The target is a ferredoxin from the Terrabacteria group: MEEMESLIPEGNPMQSCIDICVKCSQICQECLNLCLQESDVKERMNCIKSLQDCSEICSTSACFMSRSSGNIRELCNVCAIICQNCAAECRAFKDDHCPKCADMCHKCADECEKMINM

Our starting binder is a 68-residue minibinder: VEEIIERILERYARSQEQTQRALFEQANKNEPLDEEEEREFLAEFREWRESSLRILARALRAVFRRSS

Predicted structure:
């Protein structure tokens, strides 16, 4: 079955970053909700704050990249920093979800950094 | 442009408040916070909200200023 990746005939030049940001936003919200259900939730406050910020900045970045906004570099820089912090916060926990979320956030930060350096 | 940025910032703030409420509710469910812990919780979230919104506002103004 054919999947539509972009309405742009030649493809969106930022497609890789858009795709990872959308997925990272989803994964951060899922991880946040799972963290809220943990018995040690009080120890996860910084992680939960980071997950919230990361989810929101990734969603926002994907929207602006999809709209072909100019001067996206400043937004991508903020997104990369927030994603790296979120990955670090998630690495502190040994459950089934935080390490996987940290991997996703790290990959997202790498893609955002590529947009900065283009 | 300023009105668009304010709407985005308001959305961020509302989402942060939803997360704060969920976190507060879960934290109180097992071991209720005493009054001092609650004050610290609220103060830390207020500082987080203000810091996050300031950073985002600066980035958004850069995007819109140069996109026009």
């Amino acid at each position: 079955m054919e999947e539509m990746e972009s309405l742009i005939p030649e493809g969106n030049p930022m497609q890789s970053c858009i795709d990872i940001c959308v997925k990272c936003s989803q994964i951060c919200q899922e991880c946040l909700n799972l963290c809220l259900q943990e018995s040690d939730v009080k120890e996860r406050m910084n992680c939960i704050k980071s997950l919230q910020d990361c989810s929101e900045i990734c969603s926002t970045s994907a929207c602006f990249m999809s709209r072909s906004s100019g001067n996206i570099r400043e937004l991508c820089n903020v997104c990369a920093i927030i994603c790296q912090n979120c990955a670090a916060e998630c690495r502190a926990f040994k459950d089934d979800h935080c390490p996987k979320c940290a991997d996703m956030c790290h990959k997202c930060a790498d893609e955002c950094e590529k947009m900065i350096n283009m | 442009v300023e009105e668009i940025i304010e709407r985005i910032l308001e959305r961020y703030a509302r989402s942060q408040e939803q997360t704060q409420r969920a976190l507060f509710e879960q934290a109180n469910k097992n071991e209720p916070l005493d009054e001092e812990e609650e004050r610290e919780f609220l103060a830390e979230f207020r500082e987080w909200r203000e810091s996050s919104l300031r950073i985002l506002a600066r980035a958004l103004r850069a995007v819109f200023r140069r996109s026009s």

The binder lays two helices across a mostly helical site. At one end, the target offers a hydrophobic patch of L36, V41, M45 and I48, with K42 alongside. Its middle is polar, with K49, Q52, D53 and E56, and its far end turns hydrophobic again at F64, L75 and V78.

Every structure and binding outcome here is computed, not measured. We compare each round with the running best, which at first is the starting design.

## Round 1: E44R+R66I

Binder E44 forms a salt bridge with target K49, while R66 rests on target N71 and makes a backbone hydrogen bond to it. In the prediction, E44R+R66I appears detrimental to binding, so we leave it behind. R44 only grazes K49, and I66 finds no steady partner. Facing a lysine with another positive charge probably hurts, though either substitution could be responsible.

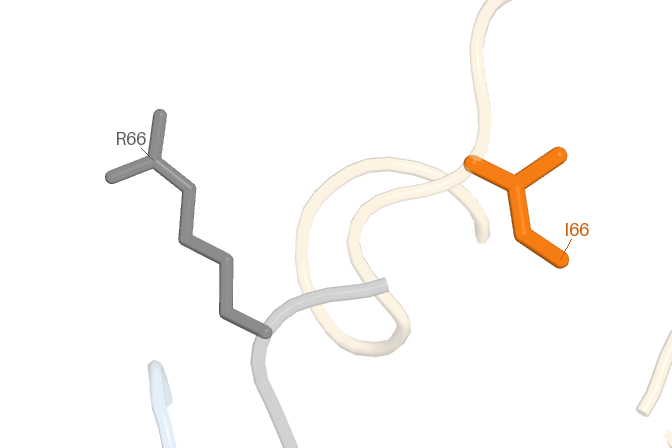
R66I, with the old binder laid onto the new pose and no target residue near enough to draw; old side chains are gray, new ones orange, and target residues, where shown, blue. Dashes in these pictures mark polar contacts in a single prediction; the text follows the consensus of the predictions, so the two can differ.

## Round 2: S15T+P32I

Binder S15 hydrogen-bonds to target Q52 and E56, and P32, in the connecting loop, brushes target K42. Against the target, the S15T+P32I variant is predicted to perform worse than the running best. T15 keeps both bonds, but I32 makes no lasting contact, and K42 trades contacts with binder A27 and E31 for a salt bridge with E37. A disturbed loop may be the cost.

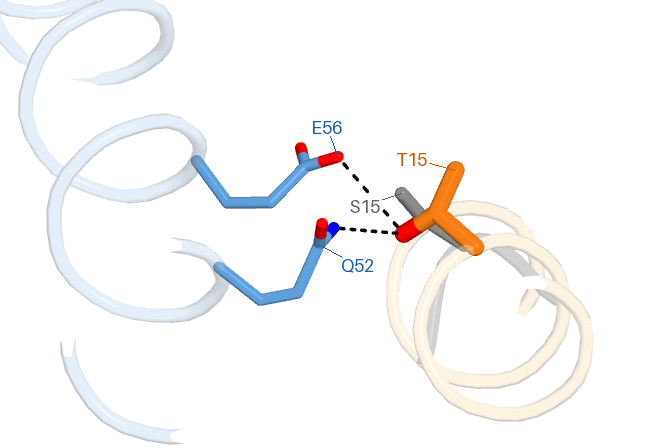
S15T beside target Q52 and E56.

## Round 3: Y12F

On the binder's first helix, Y12 packs against target E56 and hydrogen-bonds to T60 and the backbone of E56 and I57. In the Y12F variant, modelled recognition of the target is poorer. The ring lies against target D53 and E56, but those hydrogen bonds are gone, suggesting that the hydroxyl matters on this polar surface.

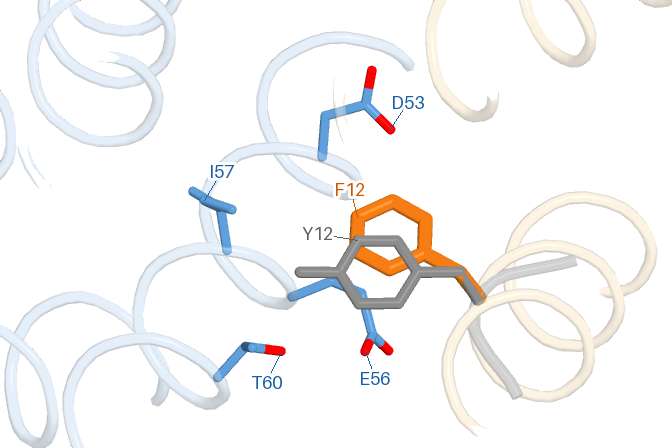
Y12F with target D53, E56, I57 and T60.

## Round 4: S15R

We return to binder S15 and its hydrogen bonds to target Q52 and E56. When introduced into this binder, S15R improves predicted binding, and we carry it forward. Arginine lies against E56 and forms a salt bridge with it. Its reach and complementary charge probably outweigh the bonds it gives up.

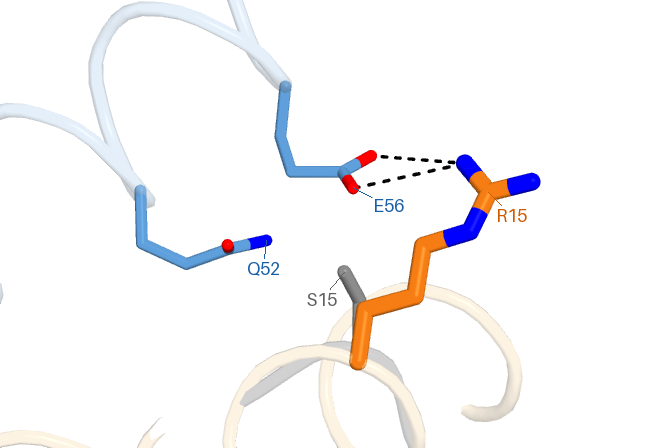
S15R beside target Q52 and E56.

## Round 5: Y12L

With R15 in place, binder Y12 rests against target E56. In silico, the Y12L variant's affinity declines sharply relative to the running best. Leucine still touches E56, but binder R11 and Q16 lose hydrogen bonds to target T60 and D53, and binder T19 stops packing against target Q52. The tyrosine may help position its neighbours.

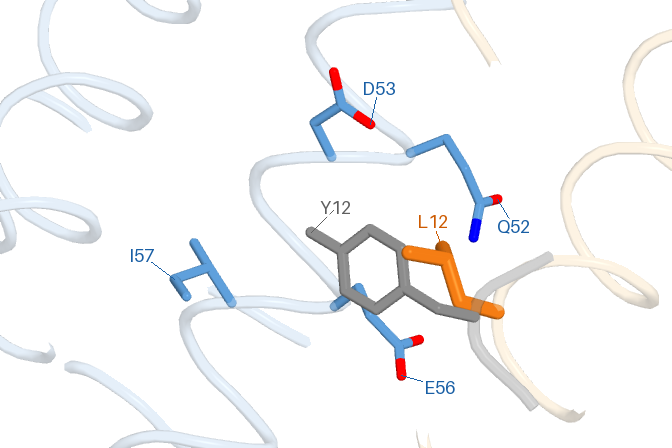
Y12L with target Q52, D53, E56 and I57.

## Round 6: S67T

In the binder's tail, S67 only skims target N71. S67T appears inconsequential for predicted binding, and we keep serine. Threonine has no stable target contact, so its extra methyl group probably has little to act on.

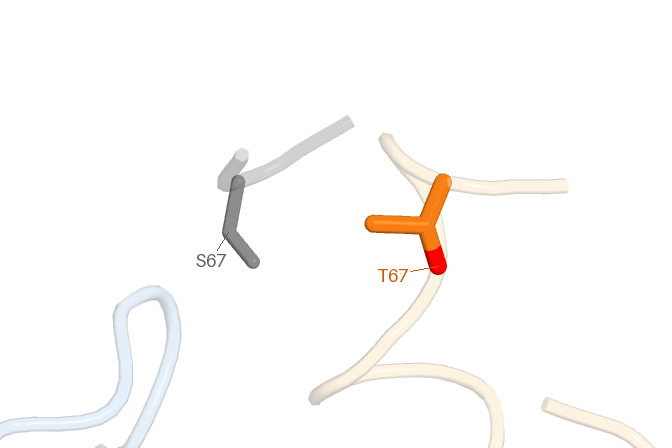
S67T, with the old binder laid onto the new pose and no target residue near enough to draw.

## Round 7: Q26W

Late in the first helix, binder Q26 sits against target L36 and V41. The Q26W variant is predicted to perform far worse than the running best. No reliable pose emerges, so we cannot read its contacts. Tryptophan may be a poor stand-in for a slim side chain with a polar tip.

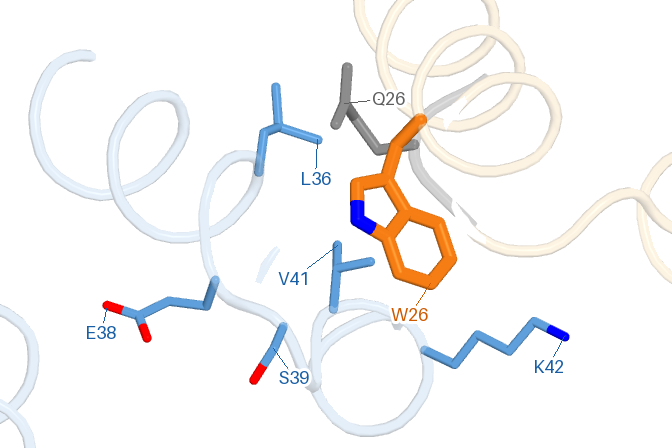
Q26W with target L36, E38, S39, V41 and K42.

## Round 8: L33E

Binder L33, in the loop, leans on target K42. In the L33E variant, computed recognition of the target is poorer. Despite its opposite charge, glutamate forms no steady contact. Lysine also has a long hydrocarbon stem, which leucine probably suits better.

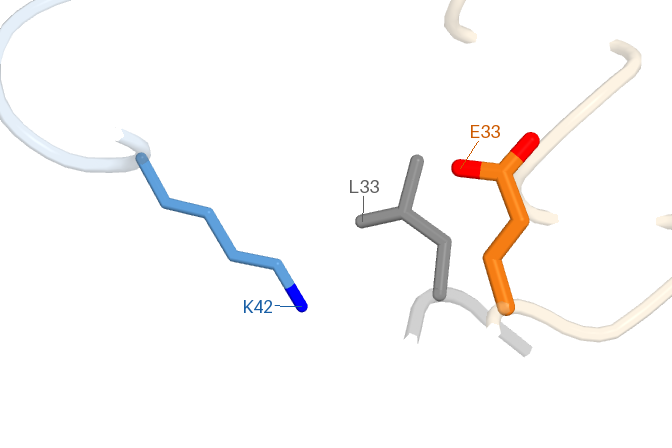
L33E beside target K42.

## Round 9: Q26L

Now leucine replaces binder Q26, next to target L36 and V41. When introduced, Q26L severely impairs predicted binding, and the binder cannot be placed with confidence. Two hydrophobic replacements of different sizes have fared badly, which suggests that glutamine's amide matters.

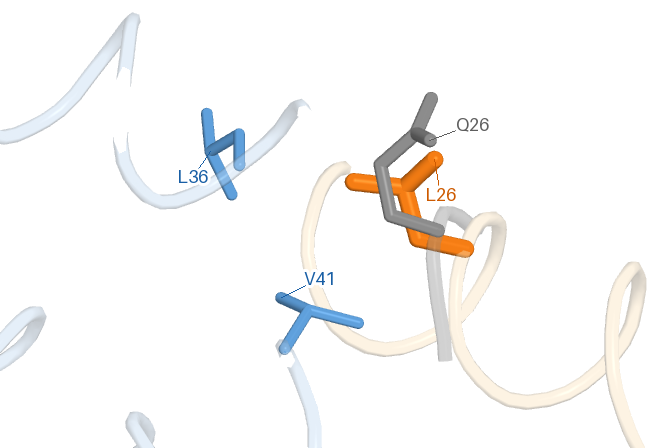
Q26L beside target L36 and V41.

## Round 10: Y12I+R15L

Binder Y12 and R15 both press against target E56, with R15 adding a salt bridge. In silico, the Y12I+R15L variant's affinity falls far below the running best. I12 still meets E56, but L15 hardly reaches it, and the same neighbouring contacts disappear as with Y12L. Aliphatic side chains seem ill suited here, though we cannot divide the blame.

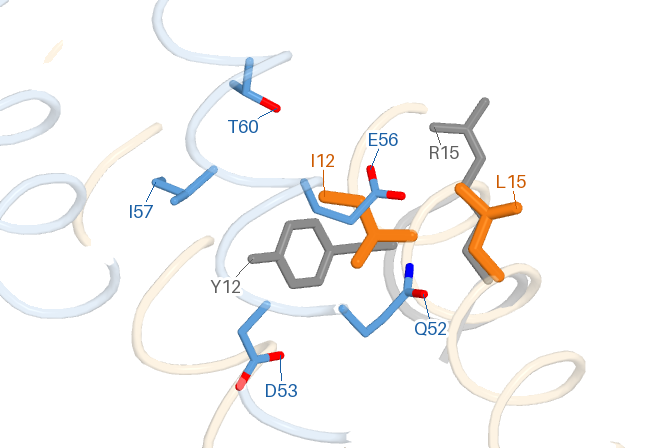
Y12I+R15L with target Q52, D53, E56, I57 and T60.

## Round 11: L23M+E31D

Binder L23 nestles against target L36, M45 and I48, while E31 holds target K42 through a salt bridge and a backbone hydrogen bond. L23M+E31D appears beneficial to predicted binding, and both join the running best. D31 keeps both links, and M23 adds target K49 to leucine's contacts. Methionine's reach is a plausible reason, but this round does not isolate it.

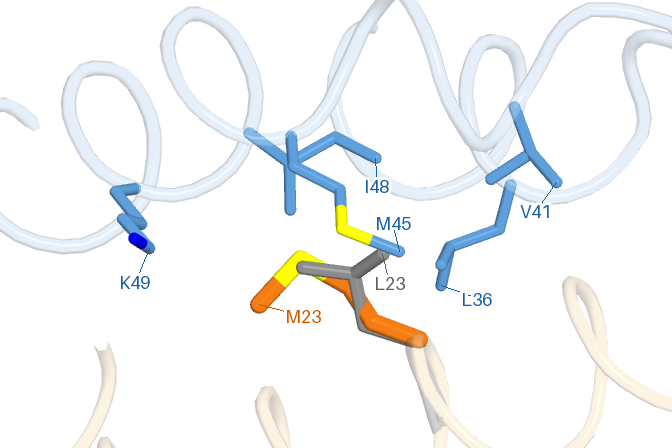
L23M with target L36, V41, M45, I48 and K49.

## Round 12: R15Q+M23Q

Binder R15 pairs with target E56, and M23 covers the hydrophobic patch. Against the target, the R15Q+M23Q variant is predicted to perform far worse than the running best. There is no trustworthy pose, but removing a charge and putting an amide on a greasy surface could weaken two anchors at once.

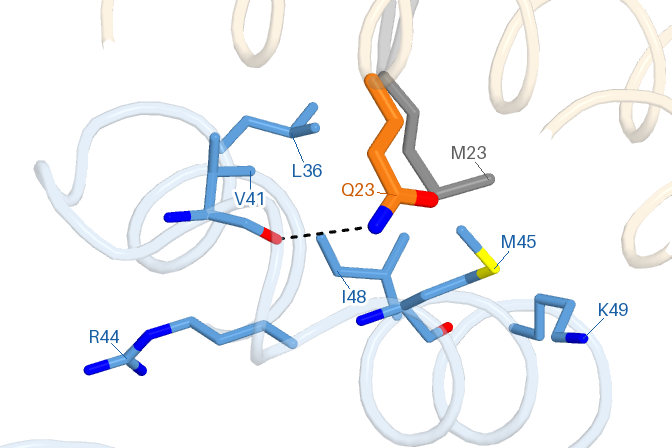
M23Q with target L36, V41, R44, M45, I48 and K49.

## Round 13: R15S+M23L

The same binder positions, facing target E56 and the hydrophobic patch, revert to their starting residues. In the R15S+M23L variant, modelled recognition is poorer. S15 regains its hydrogen bonds, L23 reaches only target L36 and M45, and binder L33 slips off target K42. Both the lost salt bridge and the thinner packing may contribute.

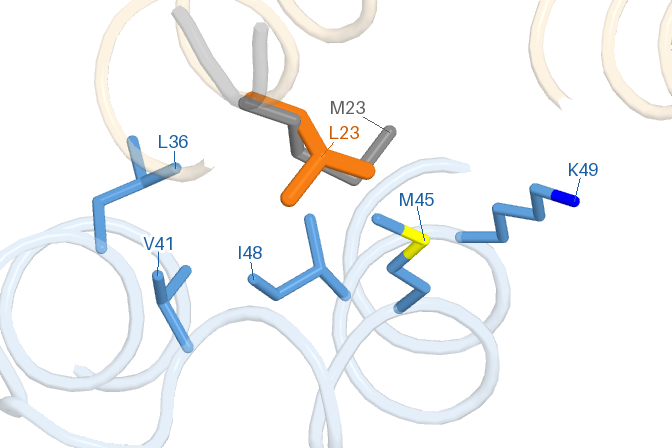
M23L with target L36, V41, M45, I48 and K49.

## Round 14: W48F+F64L

On the second helix, binder W48 spans target K49, Q52 and D53, hydrogen-bonding to D53. Binder F64 meets the target's own F64. Introducing W48F+F64L greatly impairs predicted binding and leaves no dependable pose. Phenylalanine lacks tryptophan's breadth and hydrogen-bond donor, a possible cause that this pair alone cannot establish.

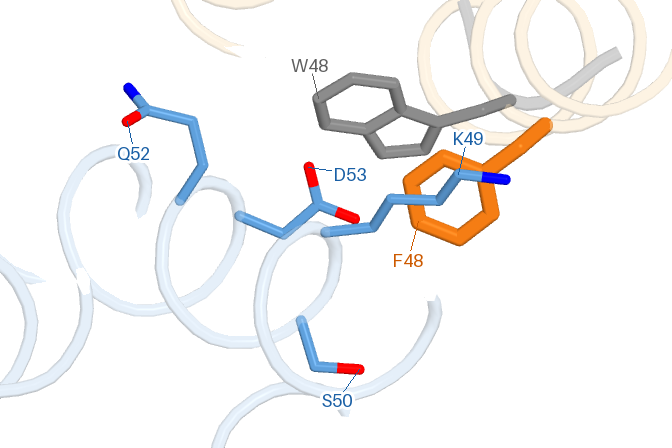
W48F with target K49, S50, Q52 and D53.

## Round 15: M23D+R65L

Binder M23 lies on the hydrophobic patch, and R65 makes a backbone hydrogen bond with target N71. In silico, the M23D+R65L variant's affinity drops steeply. Its pose is uncertain, but burying aspartate's charge among nonpolar side chains is probably costly. R65L may contribute too.

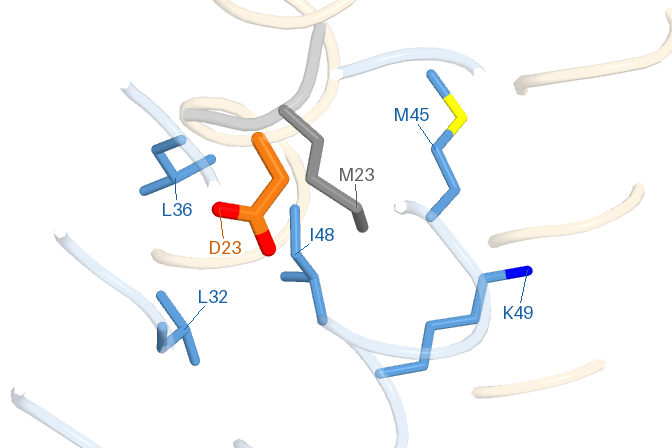
M23D, with the variant laid onto the earlier design's pose, beside target L32, L36, M45, I48 and K49.

## Round 16: E37T

Early in the second helix, binder E37 makes only glancing contact with target K42. E37T appears strongly detrimental to predicted binding. T37 has no steady partner, binder Q16 loses its bond to target D53, and M23 leaves target K49. These contacts hardly explain so large an effect; lost attraction to K42 or threonine's poorer fit in helices may matter.

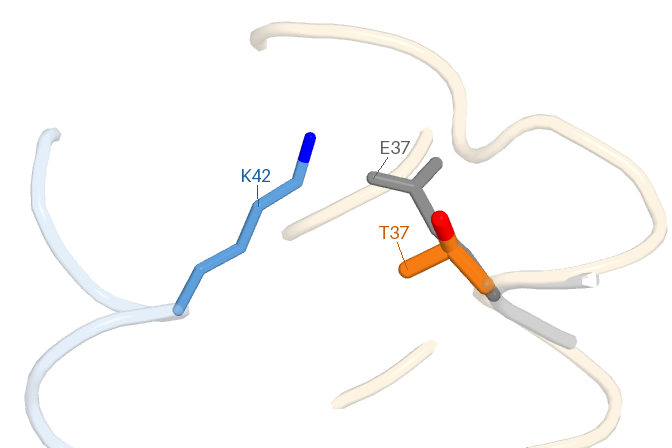
E37T beside target K42.

## Round 17: A62S

Near the end of that helix, binder A62 touches target E74. The A62S variant is predicted to perform on par with the running best, so alanine stays. Serine keeps that contact, although binder Q16 and T19 lose contacts elsewhere. Either small side chain seems to fit.

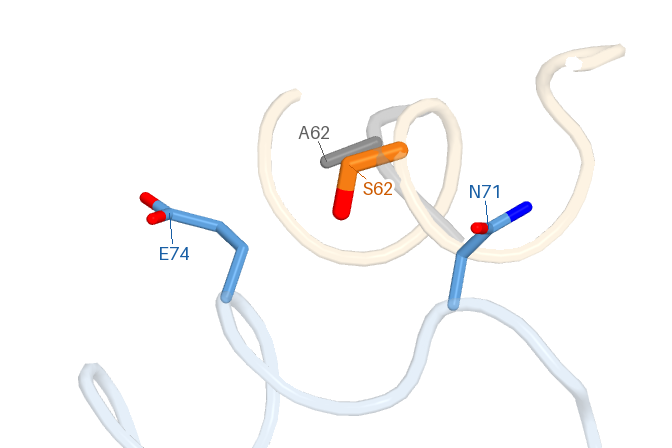
A62S beside target N71 and E74.

## Round 18: M23F

Binder M23 contacts target L36, M45, I48 and K49. In the M23F variant, predicted recognition is better, and we carry it forward. The ring settles against target V41, K42, M45 and I48. Binder Q26 gains packing against target Q37 and hydrogen bonds to the backbone of Q37 and E38. This snugger arrangement apparently outweighs the loss of binder Q16's bond to target D53 and T19's packing against Q52.

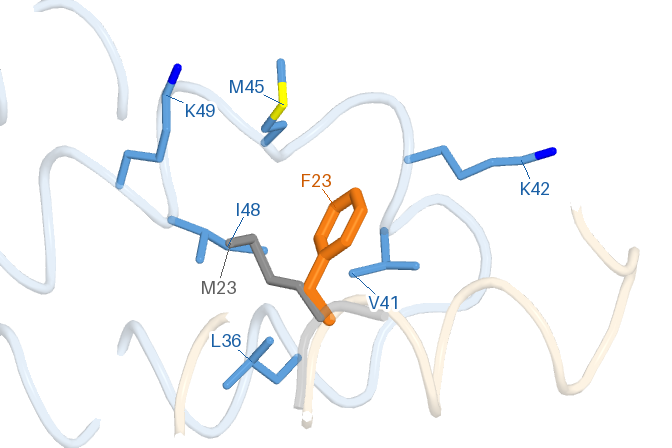
M23F with target L36, V41, K42, M45, I48 and K49.

## Round 19: F64L+S67A

Binder F64 rests on target F64, and S67 brushes target N71. When introduced, F64L+S67A has essentially no effect on predicted binding, and the running best stands. L64 preserves the hydrophobic contact, A67 has no steady partner, and binder N30 gains a hydrogen bond to the backbone of target E38. This tolerance makes W48F the likelier culprit in round 14.

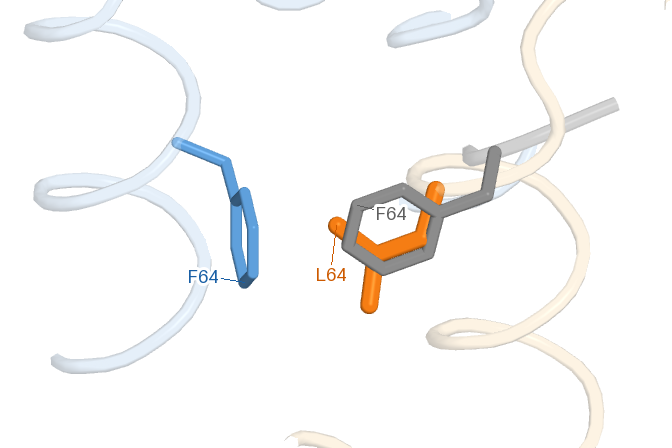
Binder F64L beside target F64.

## What this target wants

The best design overall carries S15R+L23F+E31D and is predicted to bind far better than the start: VEEIIERILERYARRQEQTQRAFFEQANKNDPLDEEEEREFLAEFREWRESSLRILARALRAVFRRSS

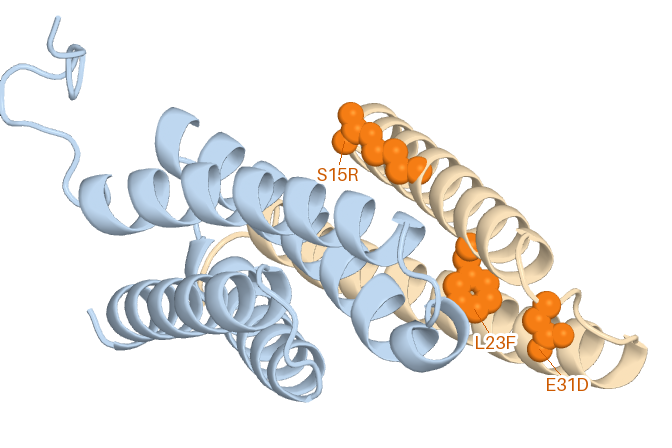
The final complex, with the target pale blue, the binder pale orange, and side chains that differ from the start as orange spheres.

At the target's hydrophobic patch, the predictions favor a large nonpolar side chain at binder position 23, with phenylalanine the best tried, and glutamine at 26 to reach the target's backbone. Around target K42, they favor leucine at 33 and acidic residues at 31 and 37.

Across the polar middle, they favor side chains that combine reach with polar bonding: tyrosine at binder position 12, arginine at 15 opposite target E56, and probably tryptophan at 48 and glutamate at 44, facing target D53 and K49. The far end is more forgiving, accepting small residues at binder positions 62 and 67 and either phenylalanine or leucine at 64.

The predictions argue against aliphatic replacements at binder position 12, hydrophobic ones at 26, glutamate at 33 and threonine at 37. On the less direct evidence of paired substitutions, they also argue against polar or charged residues at 23 and a reversed charge at 44.